# Shaping a minibinder for ribosomal protein bS6

The starting design is an 86-residue minibinder built around three helices, and it has no reliably predicted position on its target. That target is the small ribosomal subunit protein bS6 from Spirochaetaceae, or possibly one domain of it. All structures and binding changes here come from a computational model, and none is measured.

Target sequence: MRTYEAACVFKAEEEKYQASREEVLKVLKELGAESIKEHDMAVRTLAYQIEGELQAHYLVFEFKMDPASAHQIEDRVKYFDDLLRILVTRQDD

Starting design: SIAEIFELAFEVVDIIANVDLTEEEAEEIIQEAREEISKKLKEMLERGEITEEERQELFAINIGILEPEYNMRFGDDPPVPVRINR

Structure prediction before any mutation:
């Protein structure tokens, strides 16, 4: 188990944010994430549009996961339309 | 942590948006933030927390938050998942 962060950029509309957040969280749990913490950066106005959006909701998930499973996160979420961007990084060695 | 780096970038954006600053004052604050983000990312790289590829990508993403010209490069891309880090 290693500690990971998943930086997520969601659409700002509250219902879309909550639904897509729950979908990402479900994927994390299915892949065996433990000790999940959320760092809510709130809705921010974008300096440039992402997919026609002028605002986005930034959230960082922090969790523990097996490295092999963590490598699957991006593929599992890549077609979520309301998740504009995700970056998964490892925190510790 | 990357959460701390994003918090730094957004805190700077909030200051620029909410404080009555000259253009020169805003650019100075942005430059200081850029240097601090670069320093923090290098420290994470040295600790083995991120790869060099991740350092470059995290830097580009956070500079795009601070400076609109950089965000335009990412905003032009189709919506796709970002790479997983190992």
């Amino acid at each position: 188990m290693r500690t990971y962060e998943a930086a997520c950029v969601f659409k700002a509309e509250e219902e879309k944010y909550q639904a897509s957040r729950e979908e990402v969280l479900k994927v994390l749990k299915e892949l065996g994430a433990e000790s999940i913490k959320e760092h809510d950066m709130a809705v921010r106005t974008l300096a440039y549009q992402i997919e026609g959006e002028l605002q986005a909701h930034y959230l960082v998930f922090e969790f523990k996961m097996d490295p092999a499973s963590a490598h699957q996160i991006e593929d599992r979420v890549k077609y979520f339309d309301d998740l504009l961007r995700i970056l998964v990084t490892r925190q510790d060695d | 942590s990357i959460a701390e780096i994003f918090e730094l970038a957004f805190e700077v954006v909030d200051i620029i948006a909410n404080v009555d600053l000259t253009e020169e004052e805003a650019e100075e604050i942005i430059q200081e933030a850029r240097e601090e983000i670069s320093k923090k990312l290098k420290e994470m790289l040295e600790r083995g927390e991120i790869t060099e590829e991740e350092r470059q990508e995290l830097f580009a993403i956070n500079i795009g938050i601070l400076e609109p010209e950089y965000n335009m490069r990412f905003g032009d891309d189709p919506p796709v998942p970002v790479r997983i880090n190992r």

Each mutant is made from, and compared with, the best design so far, called the reference. Mutations are always in the binder.

## The binder's loops

What does Ile84→Met do, in a loop near the binder's C-terminus that has no dependable contacts to begin with? Predicted affinity stays about level, and the reference stands. Exchanging one hydrophobic side chain for another leaves the placement unresolved.

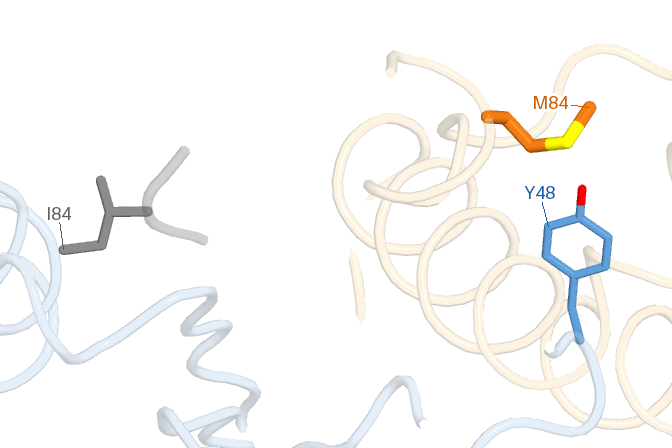
Ile84→Met near target Tyr48, with the old binder laid onto the new pose, the old side chain gray, the new one orange and target residues blue. These views use one predicted model apiece and draw its polar contacts as dashes; the text goes by what most predictions agree on, which may be fewer bonds.

How about Glu49→Tyr, in the loop between helices 2 and 3, also without established contacts? Predicted affinity rises, making this the reference. The binder now takes a defined position, with Tyr49 resting against target Arg90 and Asp92, sharing a backbone hydrogen bond with the former and hydrogen-bonding to the backbone of the latter. The ring probably supplies packing surface while removing a negative charge near Asp92.

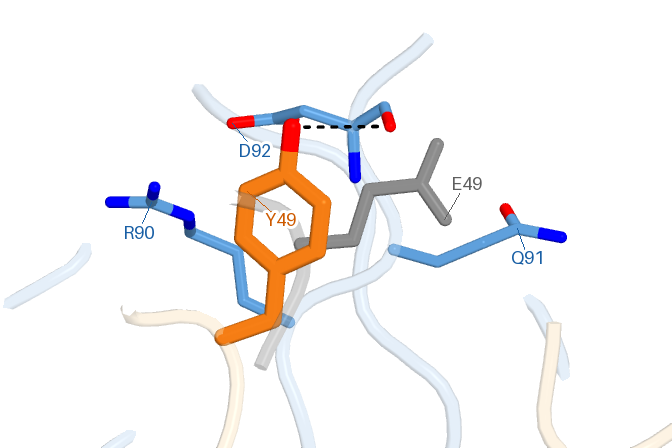
Glu49→Tyr with target Arg90, Gln91 and Asp92.

## Around the edges and center of the interface

In helix 3, Pro68 lies against target Ala47. Does Pro68→Leu change things? Predicted affinity hardly moves, so proline stays. Leucine reaches target Thr45 as well as Ala47, but binder Phe6 loses touch with target Ala7, and binder Pro81 with target Tyr48. The gain and losses may cancel.

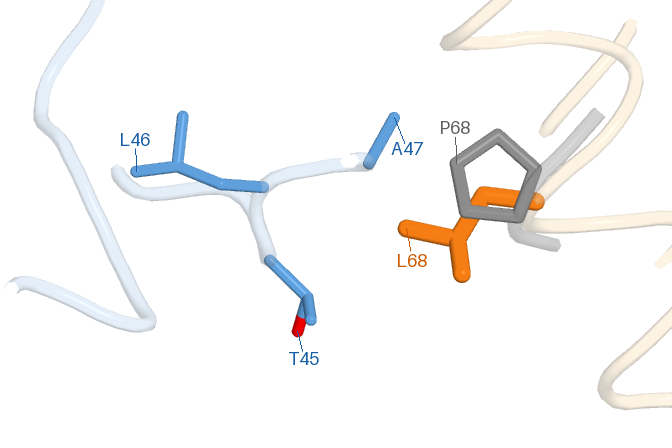
Pro68→Leu with target Thr45, Leu46 and Ala47.

Phe6 in helix 1 packs against target Ala7, Met41 and Tyr58, while Glu57 in helix 3 forms a salt bridge with target Arg85. What follows from Phe6→Leu together with Glu57→Arg? Predicted affinity falls and the pose becomes uncertain, so neither is kept. A smaller side chain could loosen the packing, and two arginines could repel, but this mutant cannot separate the effects.

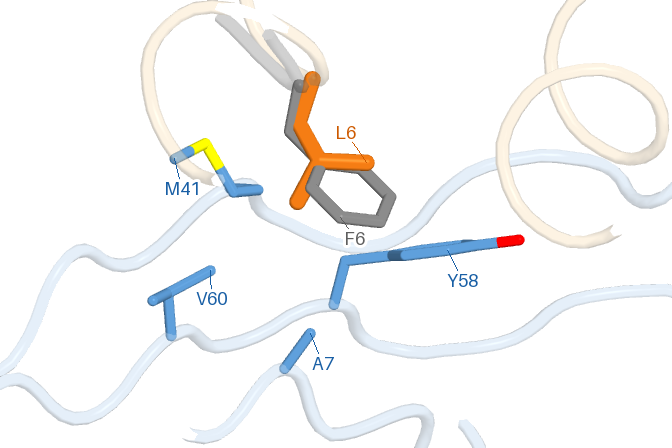
Phe6→Leu with target Ala7, Met41, Tyr58 and Val60.

The binder's N-terminal serine hydrogen-bonds to target Glu5 and leans on Gln91. How does Ser1→Gly fare? It raises predicted affinity and is carried forward. Glycine only grazes those two residues, while binder Pro68 picks up target Thr45. A more flexible tip may let the binder settle differently, though the local contacts do not explain the gain.

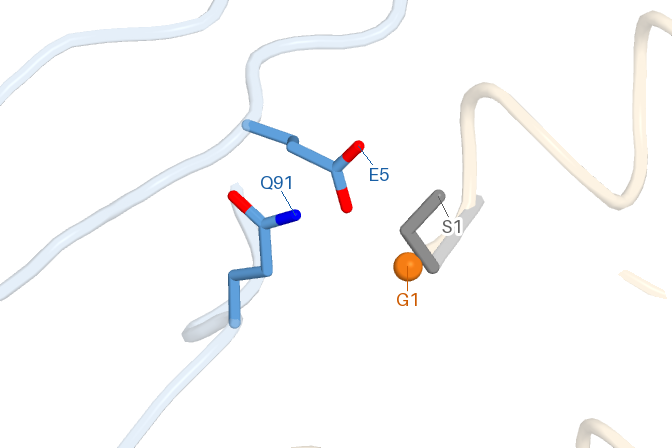
Ser1→Gly with target Glu5 and Gln91.

Glu54 in helix 3 sits close to a like charge, target Glu74. What comes of shortening it with Glu54→Asp? Predicted affinity is essentially unchanged, and the reference holds. Aspartate just brushes target Leu87, the binder shifts, and its Pro68 loses target Thr45 and Leu46. Any relief from repulsion may be offset by that lost packing.

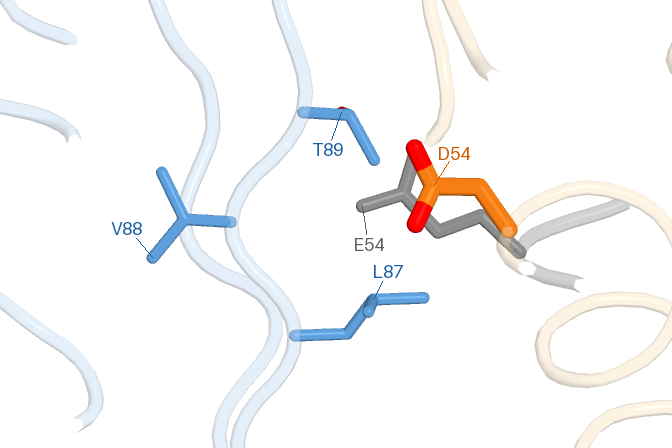
Glu54→Asp with target Leu87, Val88 and Thr89.

## Helix 1 and the target's strands

Phe6 now touches target Val60 as well as Ala7, Met41 and Tyr58. What does Phe6→Leu do alone? Predicted affinity falls, the binder loses its defined placement, and phenylalanine stays. Leucine is hydrophobic too, so the patch seems to need the size or flat shape of the ring. This mutation could account for the earlier double mutant's decline, leaving the part played by Glu57→Arg open.

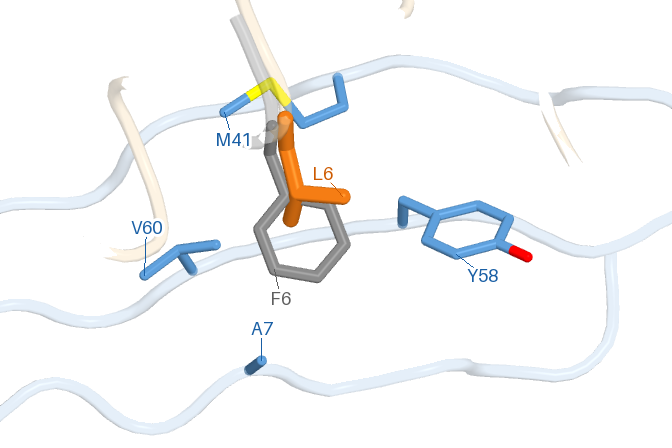
Phe6→Leu with target Ala7, Met41, Tyr58 and Val60.

Ile2 packs against target Glu5, Ala7 and Thr89, and its backbone hydrogen-bonds to Glu5. Glu57 pairs with target Arg85 and touches Leu87. Where does combining Ile2→Asn with Glu57→Arg lead? To a steep fall in predicted affinity, with no dependable pose, and the mutant is dropped. Lost hydrophobic packing, a reversed charge or both could be responsible.

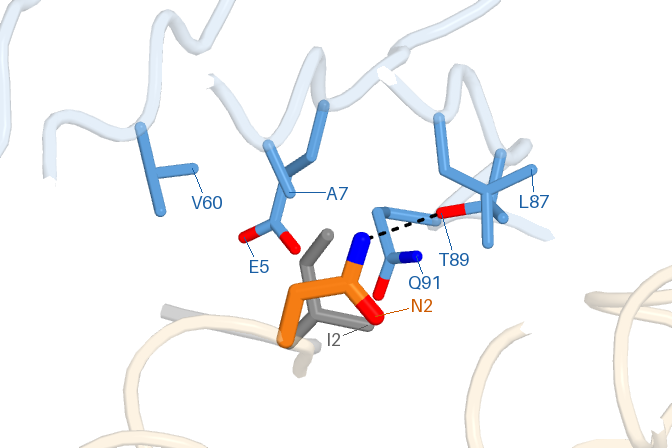
Ile2→Asn with target Glu5, Ala7, Val60, Leu87, Thr89 and Gln91.

And Ile2→Ser by itself, replacing that same isoleucine against target Glu5, Ala7 and Thr89? Predicted affinity falls sharply, the placement is unresolved, and Ile2 is retained. Serine could still offer the backbone hydrogen bond, so the branched hydrophobic side chain is probably what matters, which also fits the asparagine mutant.

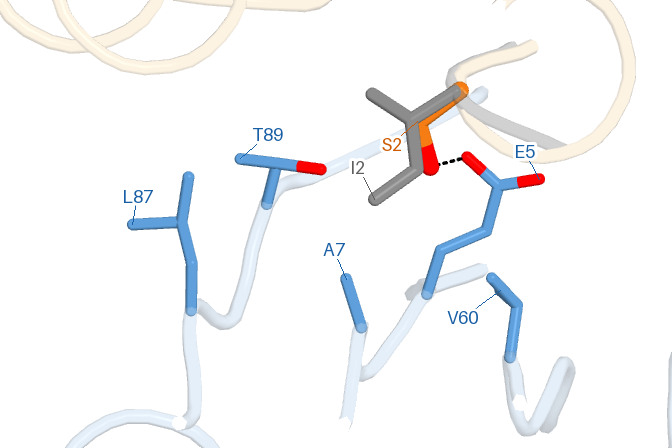
Ile2→Ser with target Glu5, Ala7, Val60, Leu87 and Thr89.

Further along the helix, Phe10 rests on target Met41, Arg44 and Tyr58. What is the effect of Phe10→Glu? The model predicts a large fall in affinity and cannot place the binder reliably, so the reference remains. Although glutamate might pair with Arg44, it likely cannot replace a ring covering methionine and tyrosine.

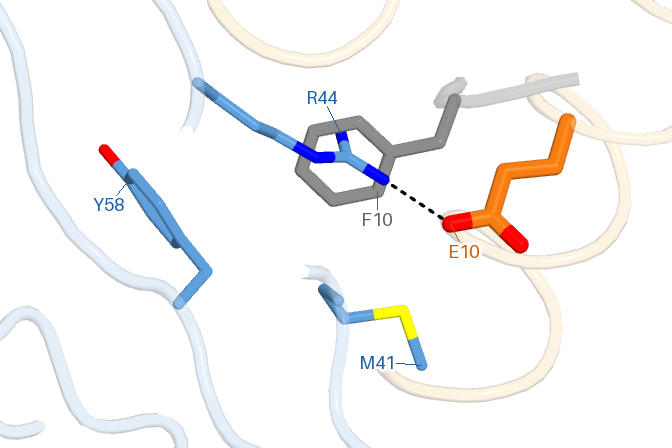
Phe10→Glu with target Met41, Arg44 and Tyr58.

One turn on, Asp14 makes a salt bridge with target Arg44. How does the opposite kind of exchange, Asp14→Tyr, turn out? Predicted affinity falls, the pose is again in doubt, and aspartate stays. Tyrosine can stack on arginine, but here the charge pair appears to be worth more.

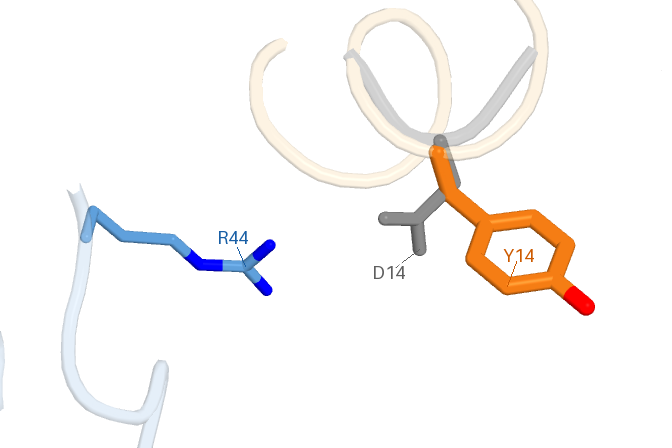
Asp14→Tyr with target Arg44.

## Helix 3 and its surroundings

In helix 3, Leu58 contacts target Leu87, and Ile65 contacts target Tyr58. What happens with Leu58→Tyr plus Ile65→Val? Predicted affinity falls and no clear pose emerges, so both are discarded. Tyrosine may crowd its site or valine may fall short of its partner, and neither is tested alone.

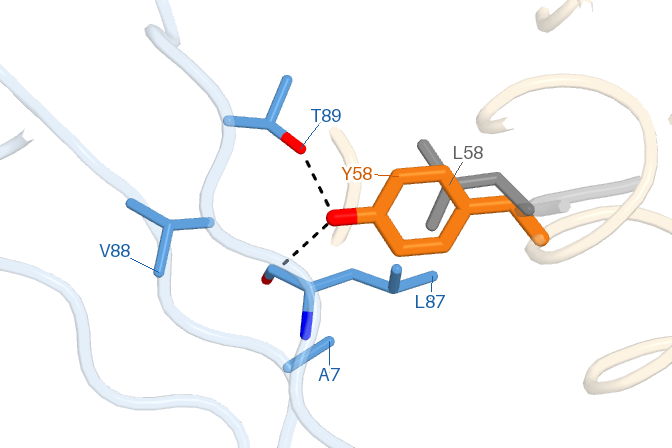
Leu58→Tyr with target Ala7, Leu87, Val88 and Thr89.

Pro68 currently lies along target Thr45, Leu46 and Ala47. What does Pro68→His bring? A rise in predicted affinity, and a new reference. Histidine touches the same three residues, while binder Glu7 gains a hydrogen bond to target His39. Removing proline might ease the helix, but leucine brought no gain in an earlier background, so a subtle reseating particular to histidine is also plausible.

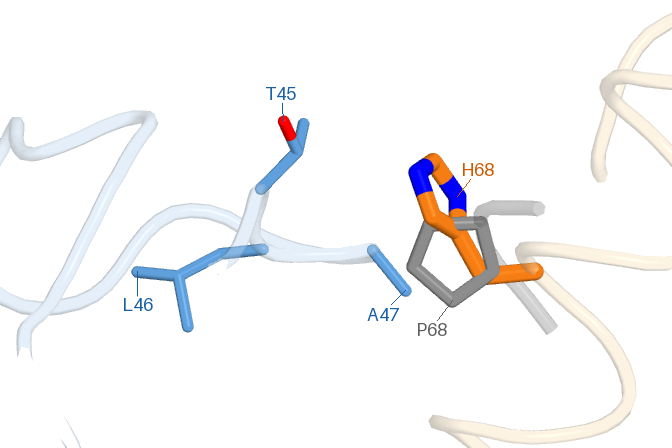
Pro68→His with target Thr45, Leu46 and Ala47.

Nearby, Gly64 only skims target Ala47, and Glu69 makes no lasting contact with the target. Do Gly64→Ala and Glu69→Gln register? Together they raise predicted affinity, and both are kept. Neither new residue touches the target consistently, so contacts offer no explanation. Alanine favors helices more than glycine does, and glutamine removes a charge, but the credit cannot be assigned.

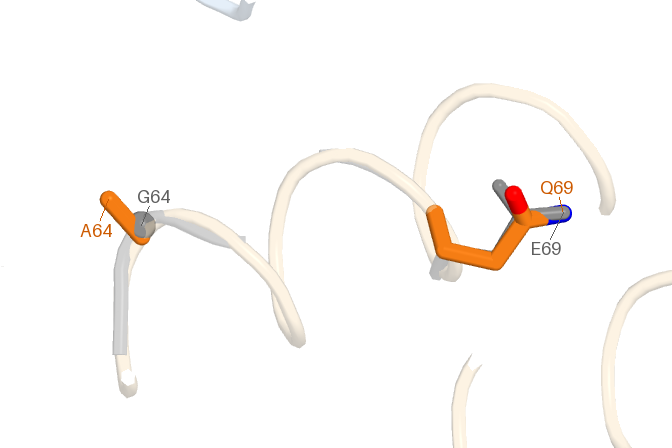
Gly64→Ala and Glu69→Gln, with no target residue near enough to draw.

Back in helix 1, Leu8 also lacks steady target contact. What about Leu8→Ile? Predicted affinity falls, and leucine stays. Isoleucine makes no lasting contact either, so the cause may lie within the binder, where a side chain branching close to the backbone tends to suit a helix less well.

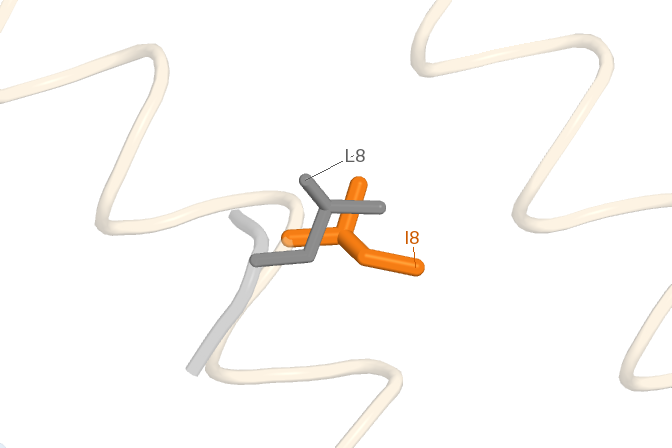
Leu8→Ile, with no target residue near enough to draw.

## Charges across the interface

Glu57 still packs against and pairs with target Arg85, while Ile65 now only brushes target Tyr58. How do Glu57→Val and Ile65→Arg work together? Predicted affinity falls a long way, the binder has no settled position, and the pair is rejected. Valine cannot make the salt bridge, and arginine may bring a bulky positive group near target Arg44. Either could contribute.

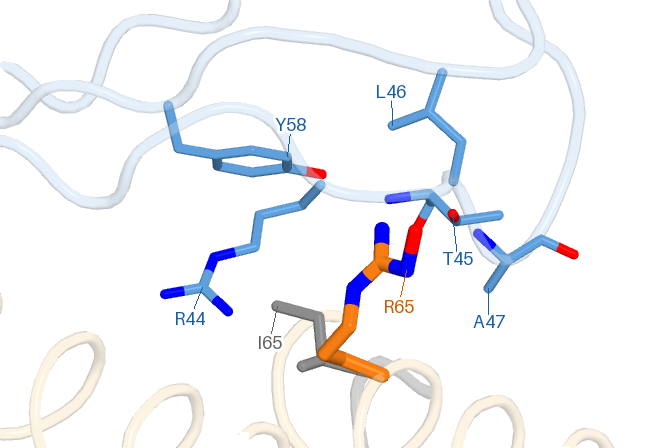
Ile65→Arg with target Arg44, Thr45, Leu46, Ala47 and Tyr58.

Arg47 in helix 2 makes glancing contact with target Arg90 and Asp93, and Ile61 in helix 3 packs against target Arg85. What results from Arg47→Lys with Ile61→Asp? Predicted affinity rises strongly, and this mutant becomes the reference. Lys47 forms a salt bridge with target Asp92, while Asp61 forms one with Arg85 and hydrogen-bonds to target Tyr48. Binder Tyr49 also gains a hydrogen bond to Asp92. The matched charges probably outweigh the packing lost between binder Phe6 and target Ala7, and between binder His68 and target Leu46, though each mutation's share is unknown.

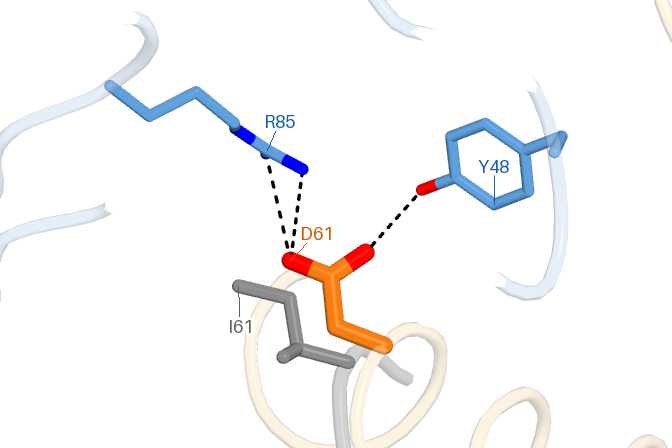
Ile61→Asp with target Tyr48 and Arg85.

Glu7 in helix 1 hydrogen-bonds to target His39 and lies against Met41. What does reversing its charge with Glu7→Lys do? Predicted affinity falls heavily, so glutamate stays. Lysine keeps both contacts and adds packing on His39, and binder His68 gains target Thr45, while binder Tyr49 loses its hydrogen bond to Asp92. These small changes hardly explain so large a fall, which suggests that the charge itself matters.

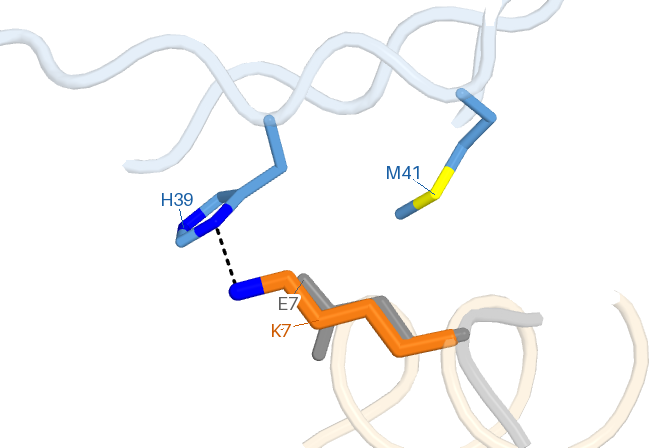
Glu7→Lys with target His39 and Met41.

## What the target wants

The best design carries Ser1→Gly, Arg47→Lys, Glu49→Tyr, Ile61→Asp, Gly64→Ala, Pro68→His and Glu69→Gln. Its predicted affinity is far above that of the start, and its interface is modelled with confidence.

Final design: GIAEIFELAFEVVDIIANVDLTEEEAEEIIQEAREEISKKLKEMLEKGYITEEERQELFADNIAILEHQYNMRFGDDPPVPVRINR

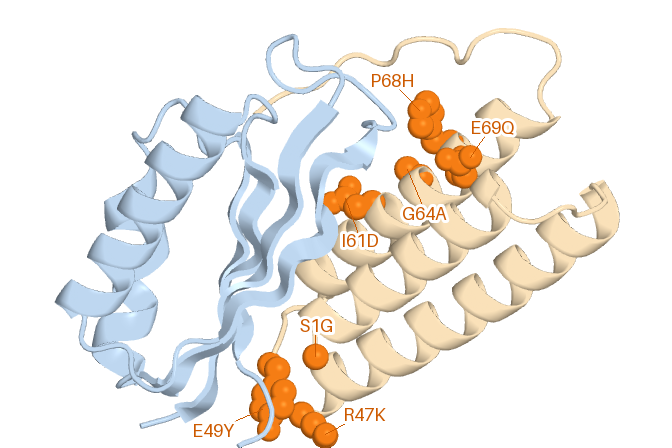
The whole final complex, with the target pale blue, the binder pale orange and side chains that differ from the start as orange spheres.

The predictions favor a hydrophobic stripe on helix 1, with branched Ile2 against target Thr89 and aromatic Phe6 and Phe10 over target Met41 and Tyr58. They also favor acids alongside it, Glu7 at target His39 and Asp14 at target Arg44.

At the target's C-terminal end, the favored partners are an aromatic Tyr49 along Arg90 to Asp92 and a positive Lys47 beside Asp92. Helix 3 offers Glu57 and Asp61 to target Arg85, Leu58 to target Leu87, and His68 to target Ala47. Of these, positions 47, 57, 58 and 61 change only in double mutants, so their individual importance is less certain.

The predictions argue against a small polar residue at binder position 2, losing either phenylalanine ring, or replacing the acid at 7 with a base or the acid at 14 with a ring. Even away from the target, they favor leucine over isoleucine at position 8, so apparently conservative swaps deserve caution too.